# Tuning a nanobody against a BrnT family toxin

The target is a bacterial toxin of the BrnT family: MTVKKLIWDGWNIEHIARHNVTKDEVEELCTYQPIVEKGYGGRIRLIGPTNSGRMLGIVLAPKSDKIYYVVTARPASRKERKAYEQKNTKI

The starting binder is a nanobody (VHH): DVQLVESGGGLVQPGGSLRLSCAASESIAGINVMAWYRQGPGEQRELVAVITNGLRTDYADSVKGRFTISRDNAKNMVYLLMSNLRPEDTAVYYCNRSRRDPWGQGTQVTVSS

Predicted complex (target, then binder):
């Protein structure tokens, strides 16, 4: 999966701040090969680390080719962390 | 039911600085997110800056590098330090913890060219 651009506005910046997540952390996650899961309504879930190793779960809504709106971002749940660890294990 | 009162606005020349204050009627130590918003003439209200209880901050791209949000939980105050002001920063500035809460009167900032 390739992300060319993330769309930010006051709504999503404020929303992710409530989960103690910044724009920069979300942008970092997209540069590390995160796990990609398809969601309902064409939304996409990303699970992966930031530069500091903090694990996040991100929900994106496609707007155009490789351009996504950030719907939400928060620390990864226990289930999401497991999914990331399992995908990165070949055994 | 926290009451928030904005102050510190005024008339300033381009390149000038102002410090806006937001006084809360109750303790803000339990409020995770505090934010500054602004509304220019004929425009929709837009986010300027947010700050969490953990002192993590984020800014609209238009003000990043020029504005600094801070909070003083002991004084129940939130601040916006505005530097290198431009005519497009002219707006009524509001402090709030949520877009869903009632807005105060705000404080007018006018940057005349």
């Amino acid at each position: 999966m390739t992300v060319k651009k993330l769309i930010w506005d006051g709504w999503n910046i404020e929303h992710i701040a409530r989960h103690n997540v910044t724009k920069d952390e979300v942008e970092e996650l997209c540069t590390y090969q995160p796990i990609v899961e398809k969601g309902y309504g064409g939304r996409i879930r990303l699970i992966g680390p930031t530069n500091s190793g903090r694990m996040l779960g991100i929900v994106l809504a496609p707007k155009s080719d490789k351009i996504y709106y950030v719907v939400t971002a928060r620390p990864a749940s226990r289930k999401e962390r497991k999914a990331y660890e399992q995908k990165n294990t070949k055994i | 039911d926290v009451q928030l009162v904005e102050s510190g606005g005024g008339l300033v020349q381009p390149g000038g600085s102002l410090r806006l204050s937001c006084a809360a009627s109750e303790s803000i130590a339990g409020i995770n997110v505090m934010a500054w918003y602004r509304q220019g003439p004929g425009e929709q209200r837009e986010l300027v800056a947010v700050i969490t209880n953990g002192l993590r901050t984020d800014y609209a791209d238009s003000v990043k590098g020029r504005f600094t949000i801070s909070r003083d939980n002991a004084k129940n105050m939130v601040y916006l330090l505005m530097s290198n002001l431009r005519p497009e920063d002219t707006a009524v500035y509001y402090c709030n913890r949520s877009r869903r809460d009632p807005w105060g009167q705000g404080t007018q900032v006018t940057v005349s060219s």

Residues are numbered sequentially along each chain, not by an antibody scheme. Every structure and binding effect described here is a computational prediction rather than a measurement.

The site comprises the target's helical residues G10, I13, E14, A17, R18, K23 and D24, with N20 and T22 in loop positions. It offers a small nonpolar patch surrounded by polar and charged groups. The starting nanobody meets it with all three binding loops, CDR1 to CDR3, and with framework residues Y37, L47 and D61. Each round makes substitutions in the nanobody and is compared with the running best.

## Round 1

With D58→S/R100→K, predicted affinity rises. In CDR2, D58 lies against target I13 and K23 and hydrogen-bonds to the K23 backbone. The smaller serine keeps only that bond. Nearby, binder V50 gains contact with I13, while binder Y59 loses its backbone hydrogen bond to K23.

Position 100, in CDR3, makes no lasting target contact with either side chain. Removing a charge beside the nonpolar I13 may help, though the substitutions are not tested separately. Both carry forward.

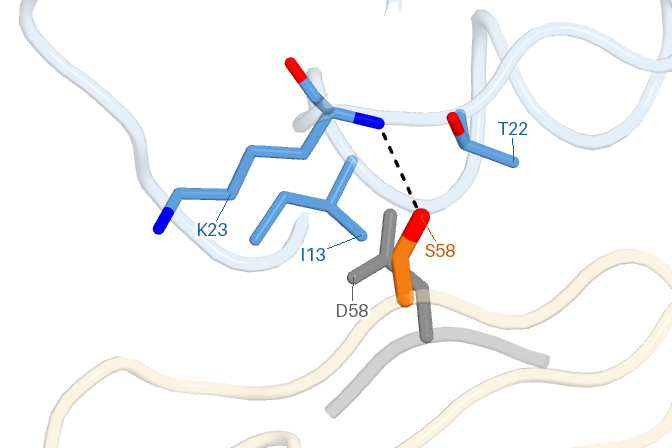
D58→S beside target I13, T22 and K23, with the old side chain gray, the new one orange and target residues blue. In every panel, a dashed line is a polar contact in that particular model; the text goes by what most predictions agree on, which may be fewer bonds.

## Round 2

R56→G/R99→N is superior by the score. R56, in CDR2, touches target N20, hydrogen-bonds to its backbone and forms a salt bridge with E25, but also sits near the target's positive R54. Glycine merely grazes target T22. In CDR3, R99 gives up a salt bridge with target E14, which asparagine only brushes.

Elsewhere, binder N32 gains a hydrogen bond to N20, and Y59 recovers its bond to K23. These gains and relief from charge repulsion may outweigh the lost salt bridges. This pair joins the running best.

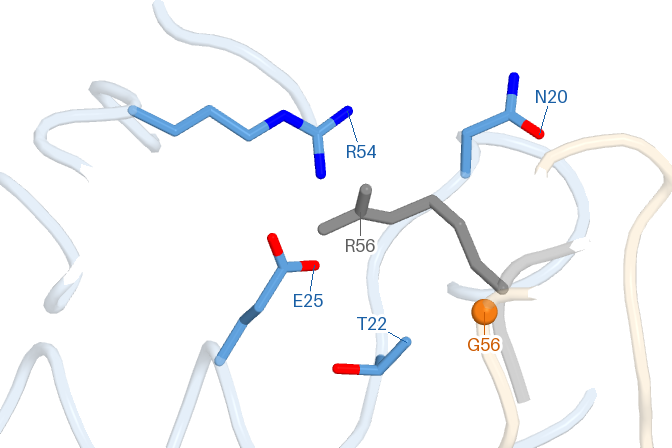
R56→G with target N20, T22, E25 and R54.

## Round 3

The predicted effect of V50→I/S58→G is strongly negative, and no reliable binding pose emerges. V50 rests against target I13, and S58 hydrogen-bonds to the backbone of target K23. Isoleucine may crowd the first contact, while glycine removes the hydroxyl available for the second. Either CDR2 change could be responsible.

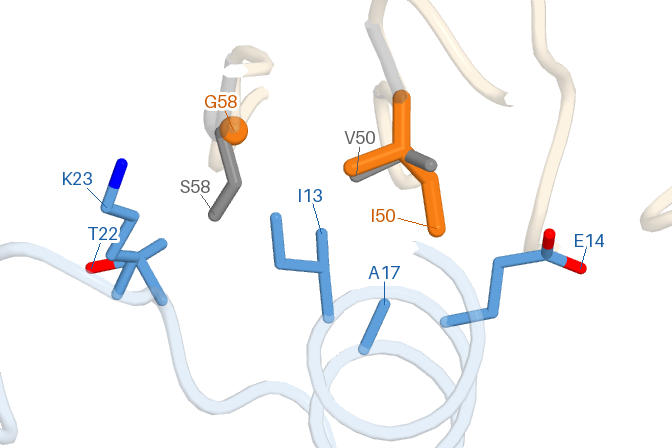
V50→I/S58→G laid onto the earlier pose, near target I13, A17 and K23.

## Round 4

S98→V sends predicted affinity sharply down. This CDR3 serine hydrogen-bonds to target R18, whereas the valine variant cannot be placed with confidence. A branched, nonpolar side chain probably fits poorly between the charges of target E14 and R18.

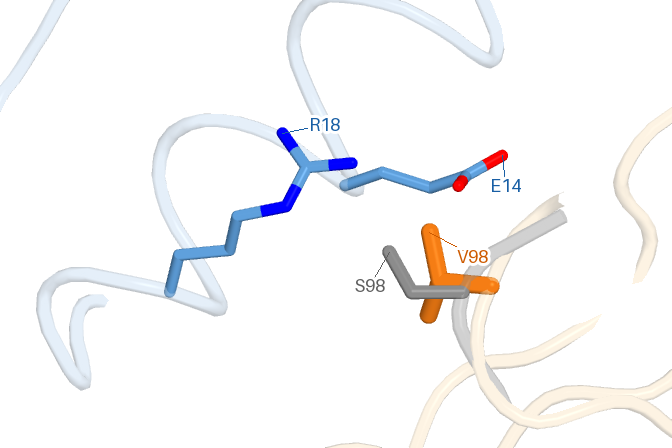
S98→V superimposed on the earlier pose, with target E14 and R18.

## Round 5

G54→N has a positive predicted effect. The binder's CDR2 glycine has no consistent contact, but asparagine reaches target N20 and settles against it. Because this substitution comes alone, the gain belongs to it, plausibly through added contact between two polar side chains. N54 enters the running best.

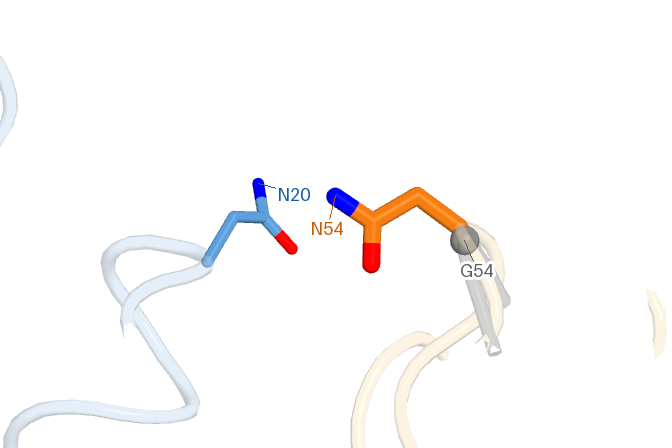
G54→N next to target N20.

## Round 6

N99→R, which restores the starting residue, is inferior by the score. In the running best, N99 hydrogen-bonds to target E14 through its backbone. Arginine instead lies against E14 and forms a salt bridge, and binder S98 gains a hydrogen bond to the same glutamate.

These contacts look favorable and do not explain the decline. A salt bridge alone is no guarantee of a better design, and N99 stays.

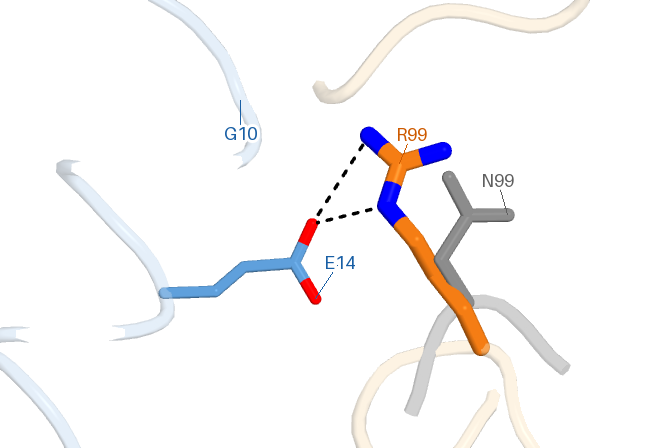
N99→R with target G10 and E14.

## Round 7

Predicted affinity falls steeply with N32→P/T52→R, leaving no dependable model of the complex. N32, in CDR1, hydrogen-bonds to target N20, and T52, in CDR2, sits against target A17. Proline lacks the amide side chain and constrains the loop, while arginine brings length and charge to a small nonpolar contact. Their effects cannot be separated.

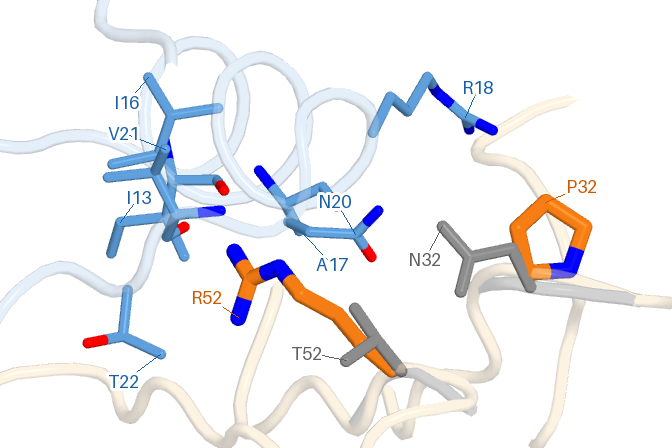
N32→P/T52→R placed on the earlier pose, near target A17, R18 and N20.

## Round 8

For S98→N, the predicted effect is negative. Serine by now only skims target E14 and R18, and asparagine does the same. The contacts offer no clear explanation, but together with round 4, the result suggests that this position prefers serine's small size as well as its polarity.

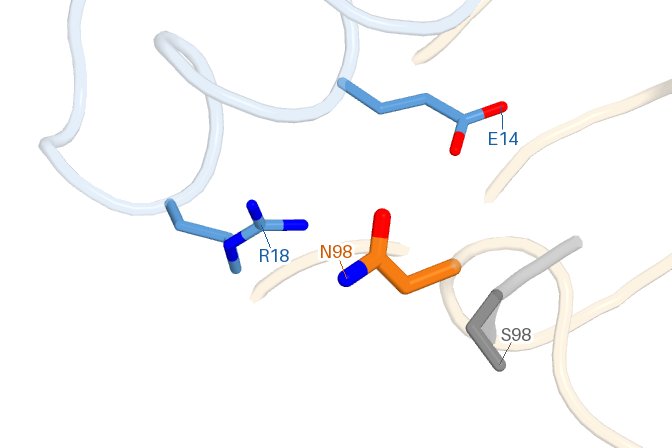
S98→N beside target E14 and R18.

## Round 9

T52→W/S98→H is far inferior by the score. Aromatic rings replace a threonine against target A17 and a serine lightly touching target E14 and R18, and the variant has no trustworthy pose. Excess bulk at either position is a plausible cause.

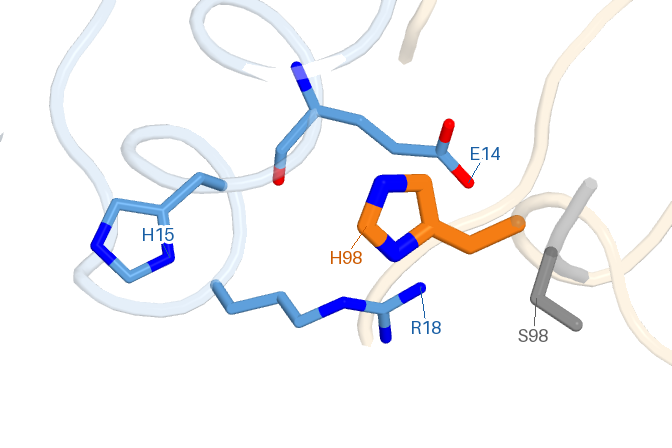
S98→H overlaid on the earlier pose, with target E14, H15 and R18.

## Round 10

Y59→F/N99→F leaves predicted affinity essentially unchanged. Position 59, in CDR2, keeps its hydrogen bond to target K23, and position 99 keeps its bond to target E14. Both bonds use the binder's backbone, which may explain why the side chains can change. With no gain, the running best retains Y59 and N99.

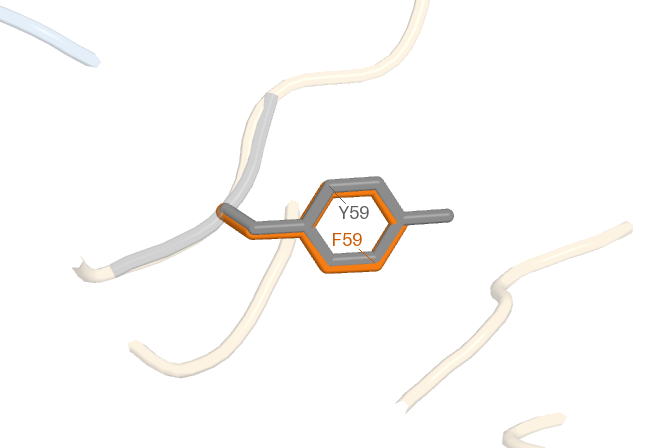
Y59→F, with no target residue close enough to be drawn.

## Round 11

V50→F/T57→L brings a large fall in predicted affinity. In the running best, V50 lightly touches target I13 and A17, and T57, also in CDR2, grazes target T22. Larger hydrophobic residues might seem able to strengthen these contacts, yet no convincing pose results. Light contact need not mean spare room.

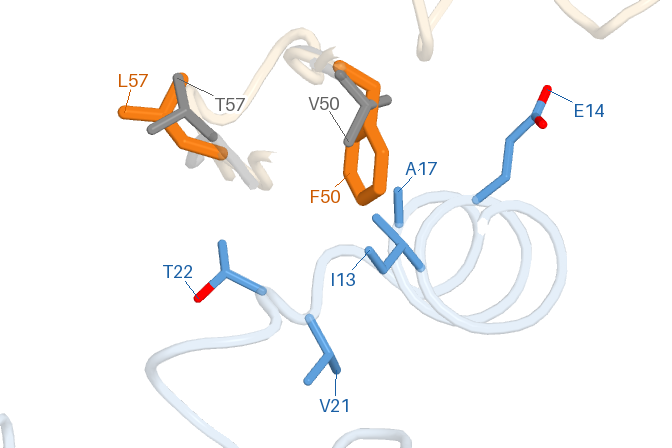
V50→F/T57→L laid onto the earlier pose, near target I13, A17 and T22.

## Round 12

The predicted effect of V50→A/N54→S is heavily negative, with the binder's placement left uncertain. Both side chains shrink, which could withdraw position 50 from target I13 and A17, and position 54 from target N20. Smaller, larger and aromatic replacements for V50 have all fared badly, though always alongside another substitution.

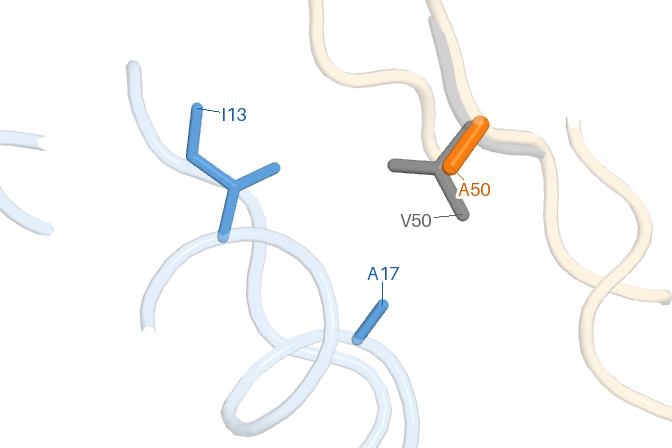
V50→A superimposed on the earlier pose, with target I13 and A17.

## Round 13

Predicted affinity falls with T52→Q/S98→D. Glutamine keeps threonine's contact with target A17 and extends to N20. Where serine makes only light contact, aspartate lies against target R18 and forms a salt bridge, but it also approaches the negative E14. That repulsion may offset the attraction, although glutamine could share the blame.

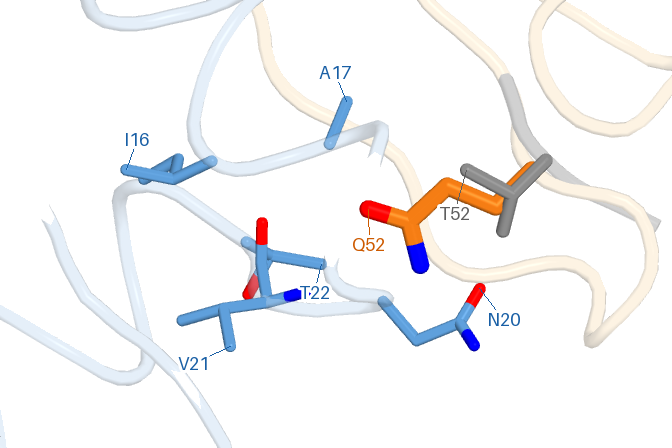
T52→Q among target I16, A17, N20, V21 and T22.

## Round 14

By the score, S58→N/R97→G is greatly inferior. S58 hydrogen-bonds to the backbone of target K23, and R97, in CDR3, uses its own backbone to bond to target R18. The variant yields no reliable pose. Asparagine may suit the first bond less well, or glycine may loosen the loop presenting the second.

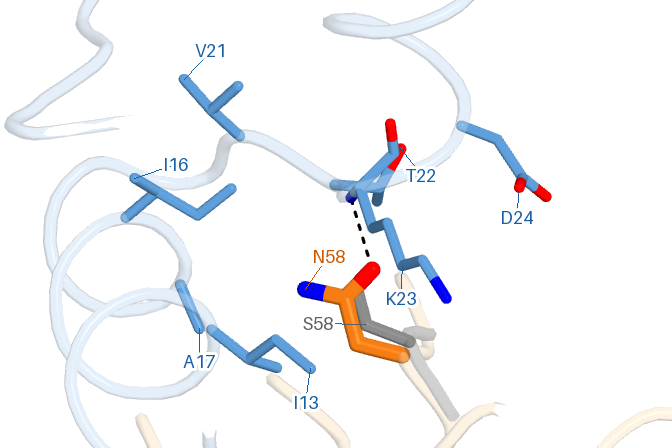
S58→N near target I13, T22, K23 and D24.

## Round 15

T57→L/N99→V lowers predicted affinity sharply and gives no credible binding arrangement. T57 brushes target T22, and N99 makes its backbone bond to target E14. Leucine at 57 also appears in round 11, which casts suspicion on it. However, valine branches close to the backbone and could disturb position 99 in a way that phenylalanine does not.

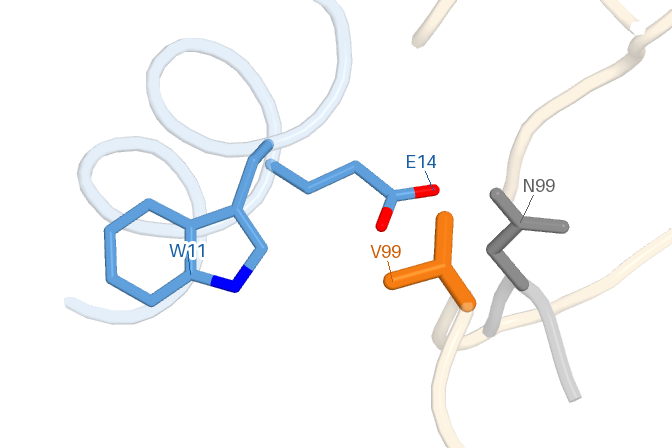
N99→V with target W11 and E14.

## Round 16

T52→A/N54→T has a strongly negative predicted effect. The running best uses these positions to contact target A17 and N20, respectively. Shortening both side chains may weaken CDR2's hold, but without a dependable pose for the variant, this remains an inference.

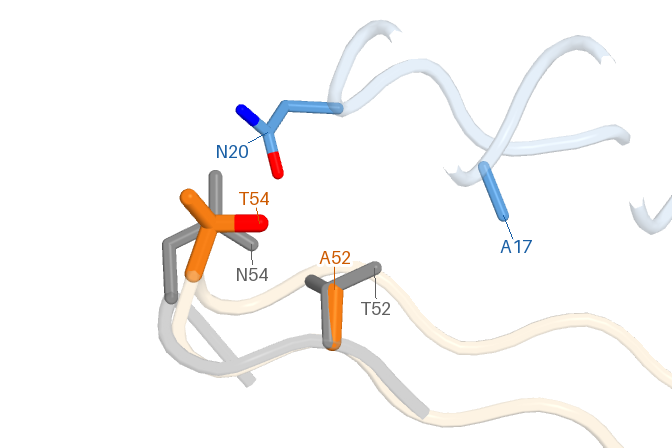
T52→A/N54→T placed on the earlier pose, beside target A17 and N20.

## Round 17

With G56→T alone, predicted affinity drops steeply and the pose becomes uncertain. Glycine makes only glancing contact with target T22. Size is unlikely to be the whole explanation, since the starting design accommodates arginine here. The loop may instead need a backbone shape that the branched threonine adopts poorly.

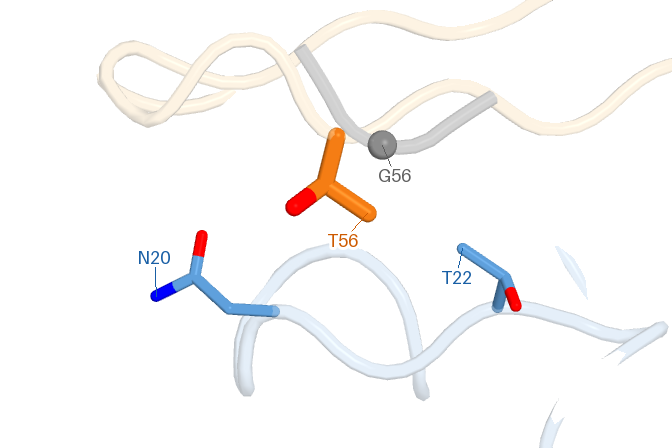
G56→T overlaid on the earlier pose, with target N20 and T22.

## Round 18

T52→R/G56→F proves far inferior by the score, and the complex cannot be modelled confidently. Large side chains replace the threonine against target A17 and the glycine beside target T22. The result echoes rounds 7 and 17, so either crowding at 52 or an altered loop at 56 could contribute.

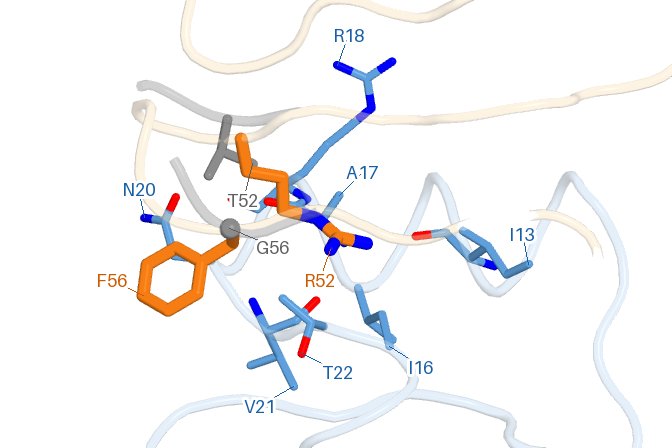
T52→R/G56→F laid onto the earlier pose, near target A17, N20 and T22.

## Round 19

For N32→M/R97→N, the fall in predicted affinity is large. Methionine loses the hydrogen bond to target N20 and only skims A17, R18 and N20. Position 97 loses its backbone bond to target R18 and keeps no regular contact. Losing both polar links plausibly explains the result, though their shares are unknown.

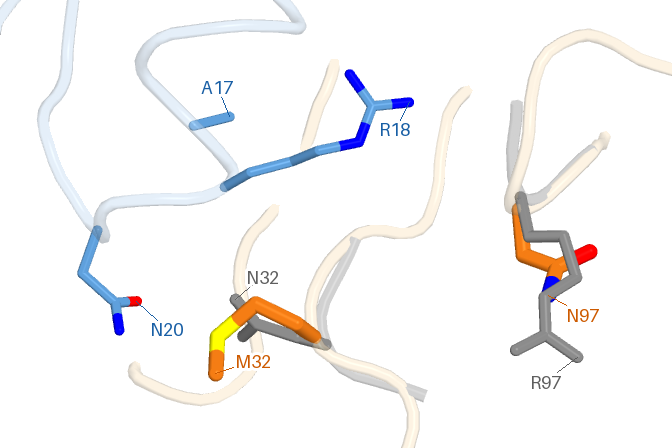
N32→M/R97→N with target A17, R18 and N20.

## The resulting design

The best design overall comes from round 5 and carries G54→N/R56→G/D58→S/R99→N/R100→K. It is far superior to the start by the score, and its interface is predicted with confidence.

Its sequence is: DVQLVESGGGLVQPGGSLRLSCAASESIAGINVMAWYRQGPGEQRELVAVITNNLGTSYADSVKGRFTISRDNAKNMVYLLMSNLRPEDTAVYYCNRSNKDPWGQGTQVTVSS

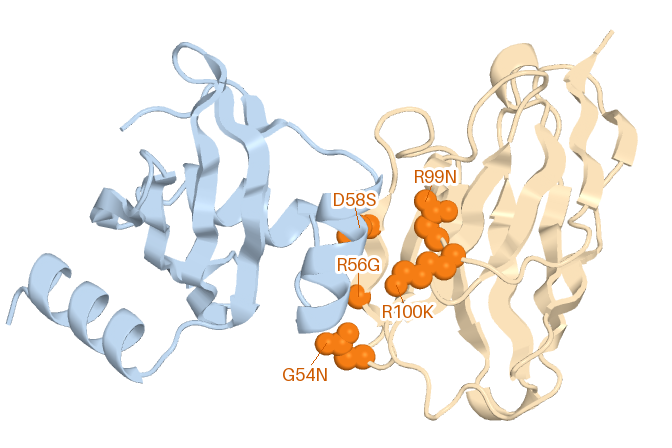
The whole final complex, with the target pale blue, the binder pale orange and side chains that differ from the start as orange spheres.

## What this target wants

The predictions favor modest nonpolar contacts along the target's helical face: binder L47 against G10 and I13, V33 against A17 and R18, and T52 against A17. They also favor keeping V50 and T57, although evidence for positions 50, 52 and 57 comes only from paired substitutions.

Polar contacts surround this patch. Target N20 is met by the binder's neutral amides N32 and N54. Target E14 hydrogen-bonds to binder Y37 and the backbone of N99, while target R18 bonds to the backbone of binder R97. Target K23 engages binder S58, the Y59 backbone and the acidic D61. Binder K64 adds a salt bridge with target D24. These framework contacts are present in the model but untested by substitution.

Small residues are favored at binder positions 56 (glycine), 58 and 98 (both serine), while 59 and 99 tolerate phenylalanine together. The predictions argue against adding bulk at 50 or 52, placing branched side chains at 56 or 98, and giving up the hydrogen bonds at 32 and 97 together. They also discourage adding charge beside target E14 and R18 simply to make a salt bridge.